Substitutions in a minibinder directed at FAM151B

The target is protein FAM151B isoform X2 from Amniota, or possibly one domain of it.

Target sequence: MLIKTSHKIQSRLKRRRKNEKRGTAHMIEADVILPSDGSEHGQPIMAHPPETNSDNTLQEWLAEVIKSNKGIKLDFKSLAAVEPSMMLLENVKRHLKRPVWINADILPGPNGNSRVVDAKPFIDTVTSFFPDVTFSLGWTTGWHPEKVNEGYSWAMVKEMEYICNELNQPVTFPVRAALVRQSCFQLLWLLKQSNRYSLTVWTGKDDNYSTEDLLFIRDHFDKKQVFYDILEPQNHEFKQAIGIKINL

Starting minibinder: MTKEEVRAAWREELSKPPDYEVDWSDADPDDPAPYSRLPEYINGNPIFILRMRRIIRDRDRDR

In silico complex, binder last:
């Protein structure tokens, strides 16, 4: 009894030391573009449209990320940035010890535009450098709280599945949290098509949703098939609601 | 923020442990593609992603 108690105390002390610092996430997402003005010798930079410039390059960001225990998600808004970014990622390949997800919006989504990343060349280019990487394949969205919430349509999920059913890689589908309840049947159908499929639920700053909407998602989808990218303060509230202790 | 201040902010955030451990299944030194693994976790605890832009400054950006 006393020996078992001693080992439990040591195990809890080790866990406590790992959790003493404020932690937030297991994976870090970054947006990648090519600079429009040829700055940084035209190499990929850390920026999100409508920004066209940044003082910080993807190469510099990767140099910091590989020193960490975080997984990464690279978010591409254009096809032009993909190959140069894959070349940079390949140069640090031996240091990639955590999951790497490669993201693009490849289809129009709720109120979304048609300025998508072309799926075939995106997938082919990434696969040629990293045949086993996880794809994060989404829909553009132009939805905001003032618009009718029709969610993700059957046509949207069926077209996405048509593209993805020929892939061998894991695929996660970024979906806007505020739209999930209205799309529950469509998204459940999508996830049932393959064990390789998952959702990544994300929130926009001004979205009108509640902790109850996040709990709905957690209750209606397989917990192993859902990842979360939730903005504060709702992320904190969600973690508390599901029993996760958060160090302040 | 200056370029160096941005990189310092990256280092600070990247050094933070998560609220709980995730089983990355990365103990195999012979795995040729550890980056291909999905995060594994026990007891149904979710995996959280942080957008790097929120660390730096821009809080109005959606996906």
């Amino acid at each position: 009894m006393l020996i078992k108690t001693s080992h439990k105390i040591q195990s809890r002390l080790k866990r406590r030391r790992k959790n003493e610092k404020r932690g937030t996430a297991h994976m870090i997402e970054a947006d990648v573009i090519l600079p429009s003005d040829g700055s940084e010798h035209g190499q990929p930079i850390m920026a999100h449209p409508p920004e066209t410039n940044s003082d910080n390059t993807l190469q510099e960001w990767l140099a910091e990320v590989i020193k960490s225990n975080k997984g990464i998600k690279l978010d591409f808004k254009s096809l032009a940035a993909v190959e140069p970014s894959m070349m940079l990622l390949e140069n640090v390949k031996r240091h990639l010890k955590r999951p790497v997800w490669i993201n693009a919006d490849i289809l129009p989504g709720p109120n979304g535009n048609s300025r998508v990343v072309d799926a075939k060349p995106f997938i082919d280019t990434v696969t040629s450098f990293f045949p086993d990487v996880t794809f994060s394949l989404g829909w553009t969205t132009g939805w905001h709280p003032e618009k009718v919430n029709e969610g993700y349509s059957w046509a949207m999920v069926k077209e996405m599945e048509y593209i993805c059913n020929e892939l061998n890689q894991p695929v996660t589908f970024p979906v806007r949290a505020a739209l999930v309840r209205q799309s529950c049947f469509q998204l459940l159908w999508l996830l049932k098509q393959s064990n390789r499929y998952s959702l990544t639920v994300w929130t926009g700053k001004d979205d009108n949703y509640s902790t109850e909407d996040l709990l709905f998602i957690r209750d209606h989808f397989d917990k192993k098939q859902v990842f979360y990218d939730i903005l504060e303060p709702q992320n904190h509230e969600f973690k508390q609601a599901i029993g996760i202790k958060i160090n302040l | 923020m200056t370029k160096e201040e941005v990189r310092a902010a990256w280092r600070e955030e990247l050094s933070k442990p998560p609220d709980y451990e995730v089983d990355w299944s990365d103990a195999d030194p012979d795995d040729p593609a550890p980056y291909s693994r999905l995060p594994e976790y026990i007891n149904g605890n979710p995996i959280f992603i942080l957008r790097m832009r929120r660390i730096i400054r821009d809080r109005d950006r959606d996906r």

All structures and binding outcomes here are computed predictions, with no experiment behind them.

1. In simulations of the complex, the P34Q/I47L mutant binds less favorably than the starting design, which remains the running best. Binder loop residue P34 rests against target K97, whereas Q34 only grazes it. On the binder's strand, L47 keeps the contacts of I47 and adds target M27, so the loosened loop is the likelier, though unproven, cause.

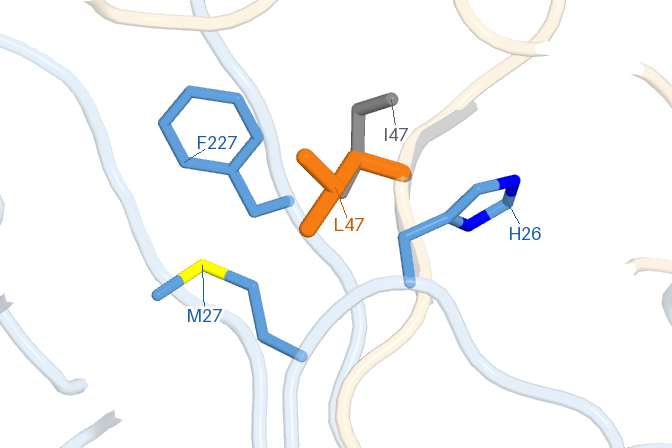
I47L beside target H26, M27 and F227, with the old side chain gray, the new one orange and target residues blue. In every panel, a dashed line is a polar contact in that particular model; the discussion ignores those that don't recur across predictions.

2. Versus the running best, I47W/F48M is predicted to bind far worse. The original strand residues pair through their backbones with target H26, M27 and Y228. The mutant cannot be placed reliably; tryptophan may crowd this pairing, but its effect is inseparable from that of F48M.

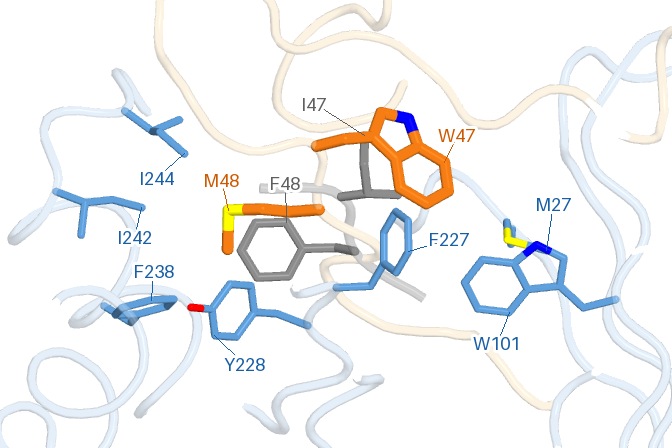
I47W and F48M among target M27, F227, Y228 and F238.

3. Against the running best, the Y35I/M52L mutant roughly ties on predicted affinity and is not kept. In the binder's loop, I35 holds target V100 and F130 but gives up K93 and L96. In its second helix, L52 reproduces methionine's hydrophobic packing against target I28, A30 and W61.

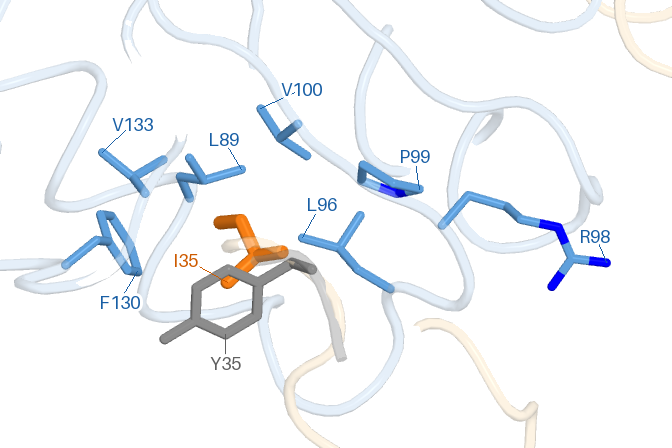
Y35I near target L96, V100, F130 and V133.

4. In the modelled complex, the Y35W/F48E mutant binds more favorably and becomes the running best. Binder W35 retains the tyrosine's contacts, while its larger ring reaches target V133 and hydrogen-bonds to D132. Binder E48 preserves the strand pairing and trades packing on target Y228, F238 and I244 for a hydrogen bond to N235 and a salt bridge with K239. Either substitution could account for the gain.

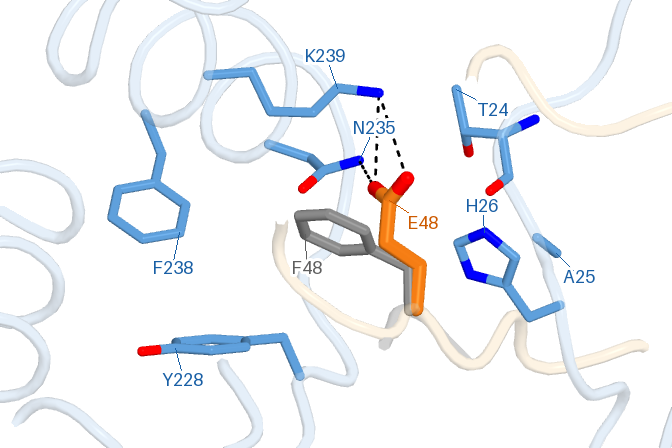
F48E amid target Y228, N235, F238 and K239.

5. Versus the running best, N45S/E48D/L50I is expected to bind far worse. Beforehand, binder N45 touches target I244, binder E48 reaches target N235 and K239, and binder L50 pairs with target M27 and E29. No dependable pose emerges; the shorter acid or the β-branched isoleucine may unsettle the strand.

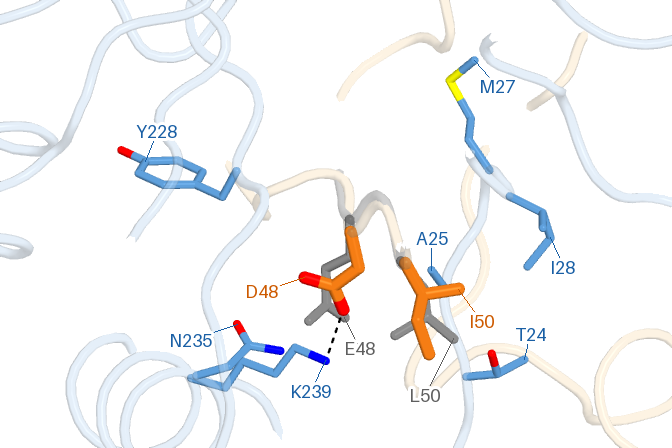
E48D and L50I with target M27, I28, N235 and K239.

6. Against the running best, the K16M/E48D mutant loses heavily on predicted affinity. Binder loop residue K16 lies along target K21, R22 and G23 before the change, but the new contacts are uncertain. E48D is shared with the previous mutant, suggesting that aspartate suits this strand poorly despite keeping the charge, although it is not tested alone.

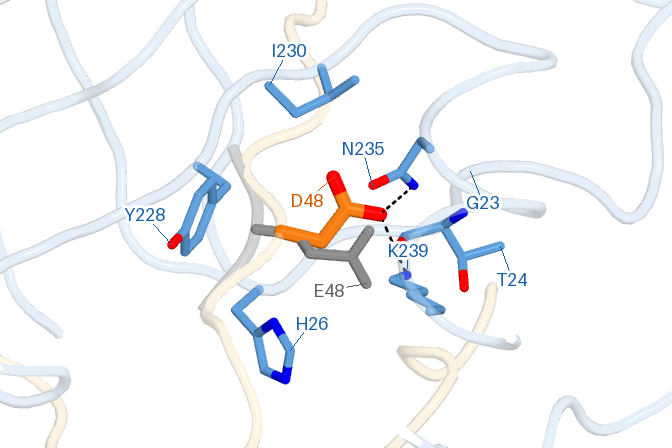
E48D near target H26, N235 and K239.

7. In simulations with the target, the W35Q/S36Y mutant binds much less favorably than the running best. It removes the binder's ring from target L96, V100, F130 and V133, and adds bulk beside target D132. Loss of a hydrophobic anchor is plausible, but there is no trustworthy structure to check.

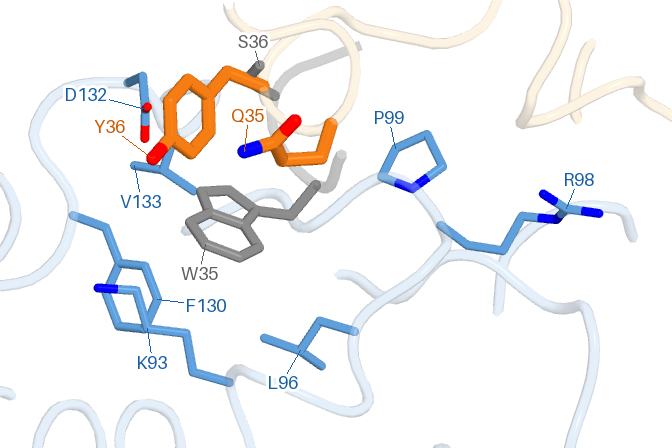
W35Q and S36Y laid onto the earlier design's pose, beside target L96, F130, D132 and V133.

8. Versus the running best, L38P/Y41P/R53S is predicted to bind better, and all three substitutions are carried forward. In the binder's loop, P38 keeps only target P170, and P41 only target K224. In its second helix, S53 forfeits arginine's salt bridge with target D31. These losses do not explain the gain; the prolines may stiffen the loop, where binder P39 now meets target M27.

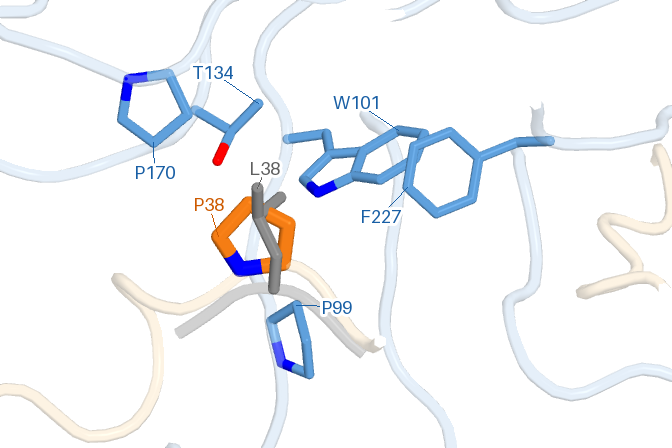
L38P with target W101, T134 and P170.

9. Against the running best, the I47M/R61L mutant is about level on predicted affinity and is set aside. Binder M47 exchanges target H26 for K224 while keeping F227 and the backbone bond to Y228. Near the binder's C-terminus, L61 still touches target H48 but lacks arginine's polar links to P49 and E51, which therefore seem dispensable.

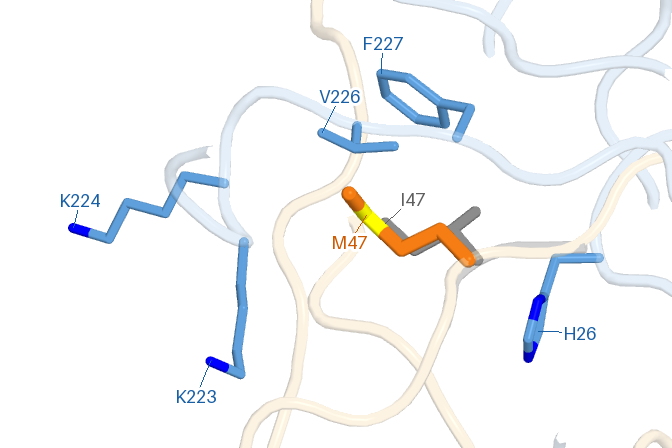
I47M beside target H26, K224 and F227.

10. In the computed complex, the A9V/D62R mutant binds more favorably and takes over as the running best. Position 9, in the binder's first helix, has no persistent target contact before or after. Binder D62 pairs with target R176 and touches W202, while R62 finds no steady partner. The benefit may be indirect: binder L14 gains target I28 and W61, and binder K3 bonds to target N56.

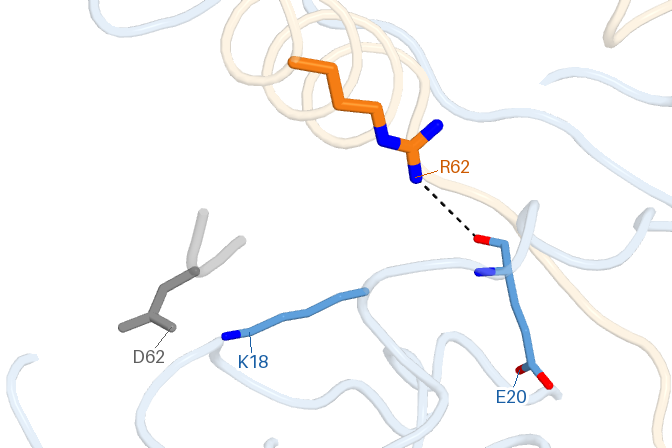
D62R with the old binder laid onto the new pose, showing target K18 and E20.

11. Versus the running best, P41T/S53P/I55L is predicted to bind worse. Binder T41 still touches target K224, P53 loses the serine's faint contacts, and position 55 stays off the interface. Proline may distort the binder's second helix, and the first-helix contacts just gained also disappear.

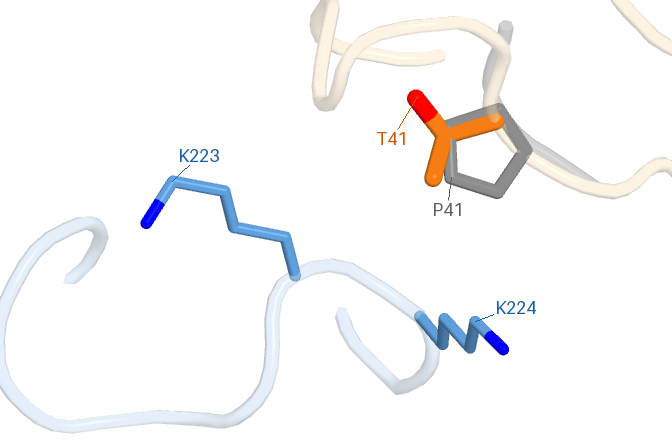
P41T next to target K223 and K224.

12. Against the running best, the Y20H/P34G mutant approximately ties on computed affinity and is not adopted. In the binder's long loop, H20 keeps target H26 but loses I244, and G34 releases target K97. Binder A33 takes up target K97 and R98, perhaps offsetting these losses and that of binder W35's hydrogen bonds.

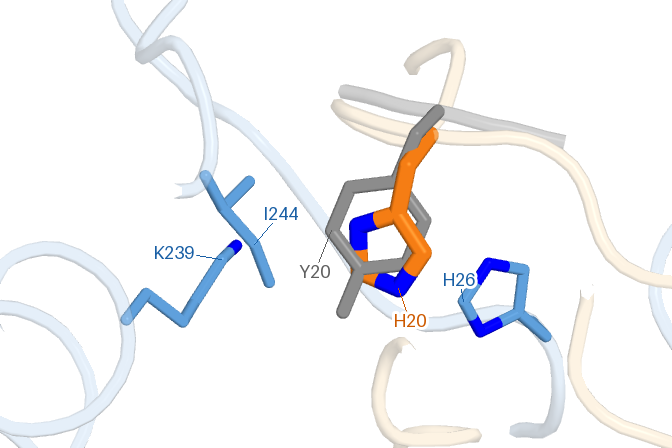
Y20H among target H26, K239 and I244.

13. In simulations of the complex, the N45E/E48H mutant binds about as favorably as the running best, which stands. Binder E45 touches target I244 as asparagine does. Binder H48 loses the salt bridge with target K239 but retains the backbone pairing and a hydrogen bond to target N235, so negative charge appears unnecessary at position 48.

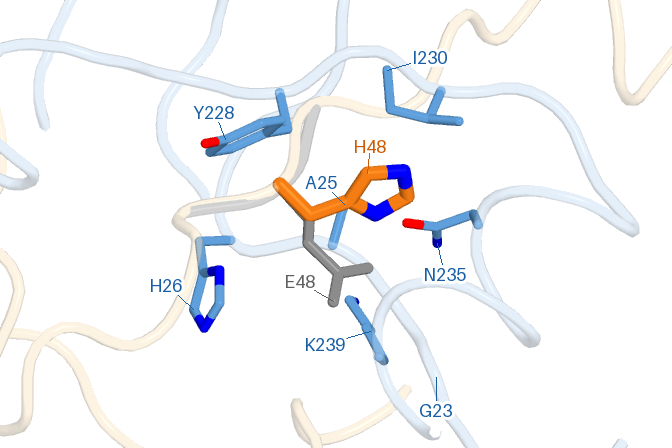
E48H near target A25, H26, N235 and K239.

14. Versus the running best, L14Y/P46Q/S53L is expected to bind far worse. In the binder's first helix, Y14 hydrogen-bonds to target W61 but loses E64, S68 and K70. Just before the strand, binder Q46 brings an amide to a hydrophobic patch and loses target I242, while binder L53 settles against target D31 and H48. Poorer packing at 14 or 46 is a reasonable inference, though neither is isolated.

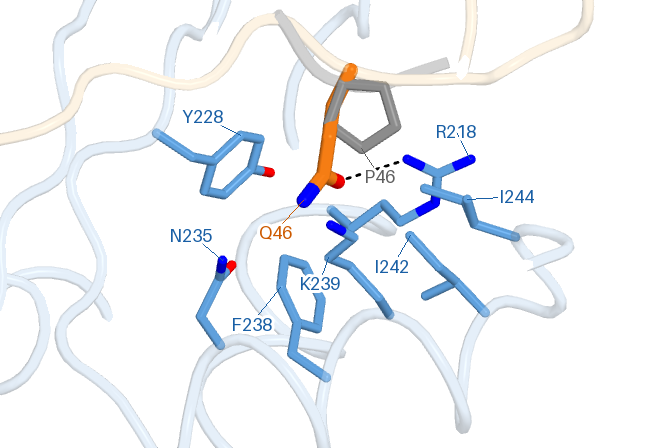
P46Q amid target Y228, F238, I242 and I244.

15. Against the running best, the Y20H/S36N/E48F mutant essentially ties on predicted affinity and is not retained. Binder H20 keeps the tyrosine's contacts, and binder N36 adds a bond to the backbone of target V133. Binder F48 swaps glutamate's polar side-chain contacts for packing on target Y228 and F238. This reversion hints that Y35W matters more than F48E in mutant 4.

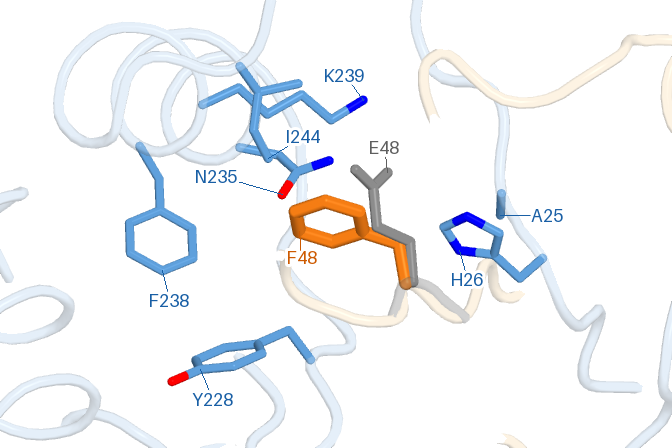
E48F with target Y228, N235, F238 and K239.

The overall best is mutant 10, which carries A9V, Y35W, L38P, Y41P, F48E, R53S and D62R and is predicted to bind far better than the starting design.

Final sequence: MTKEEVRAVWREELSKPPDYEVDWSDADPDDPAPWSRPPEPINGNPIEILRMSRIIRDRDRRR

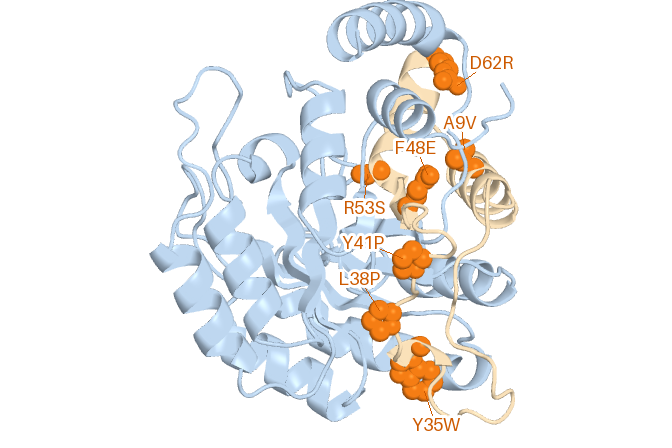
The final complex, with the target pale blue, the binder pale orange and side chains that differ from the start as orange spheres.

The predictions favor a binder whose residues 47–52 pair through the backbone with target H26, M27, E29 and Y228. Binder position 47 accepts isoleucine or methionine, 48 glutamate, histidine or phenylalanine, and 52 methionine or leucine. Hydrophobic anchors surround this strand: a large ring at 35, preferably tryptophan, against target V100 and F130; leucine at 14 against target W61 and V65; and proline at 46 against target F238 and I242. Prolines at binder 38 and 41 with serine at 53 are favored as a group, as is V9 with R62, while salt bridges from the second helix appear expendable.

The predictions most disfavor combinations that put aspartate at binder position 48, tryptophan at 47, glutamine at 35 or 46, or tyrosine at 14. Those with glutamine at 34 or proline at 53 suffer less. Each caution rests on mutants with several substitutions, so individual responsibility remains an inference.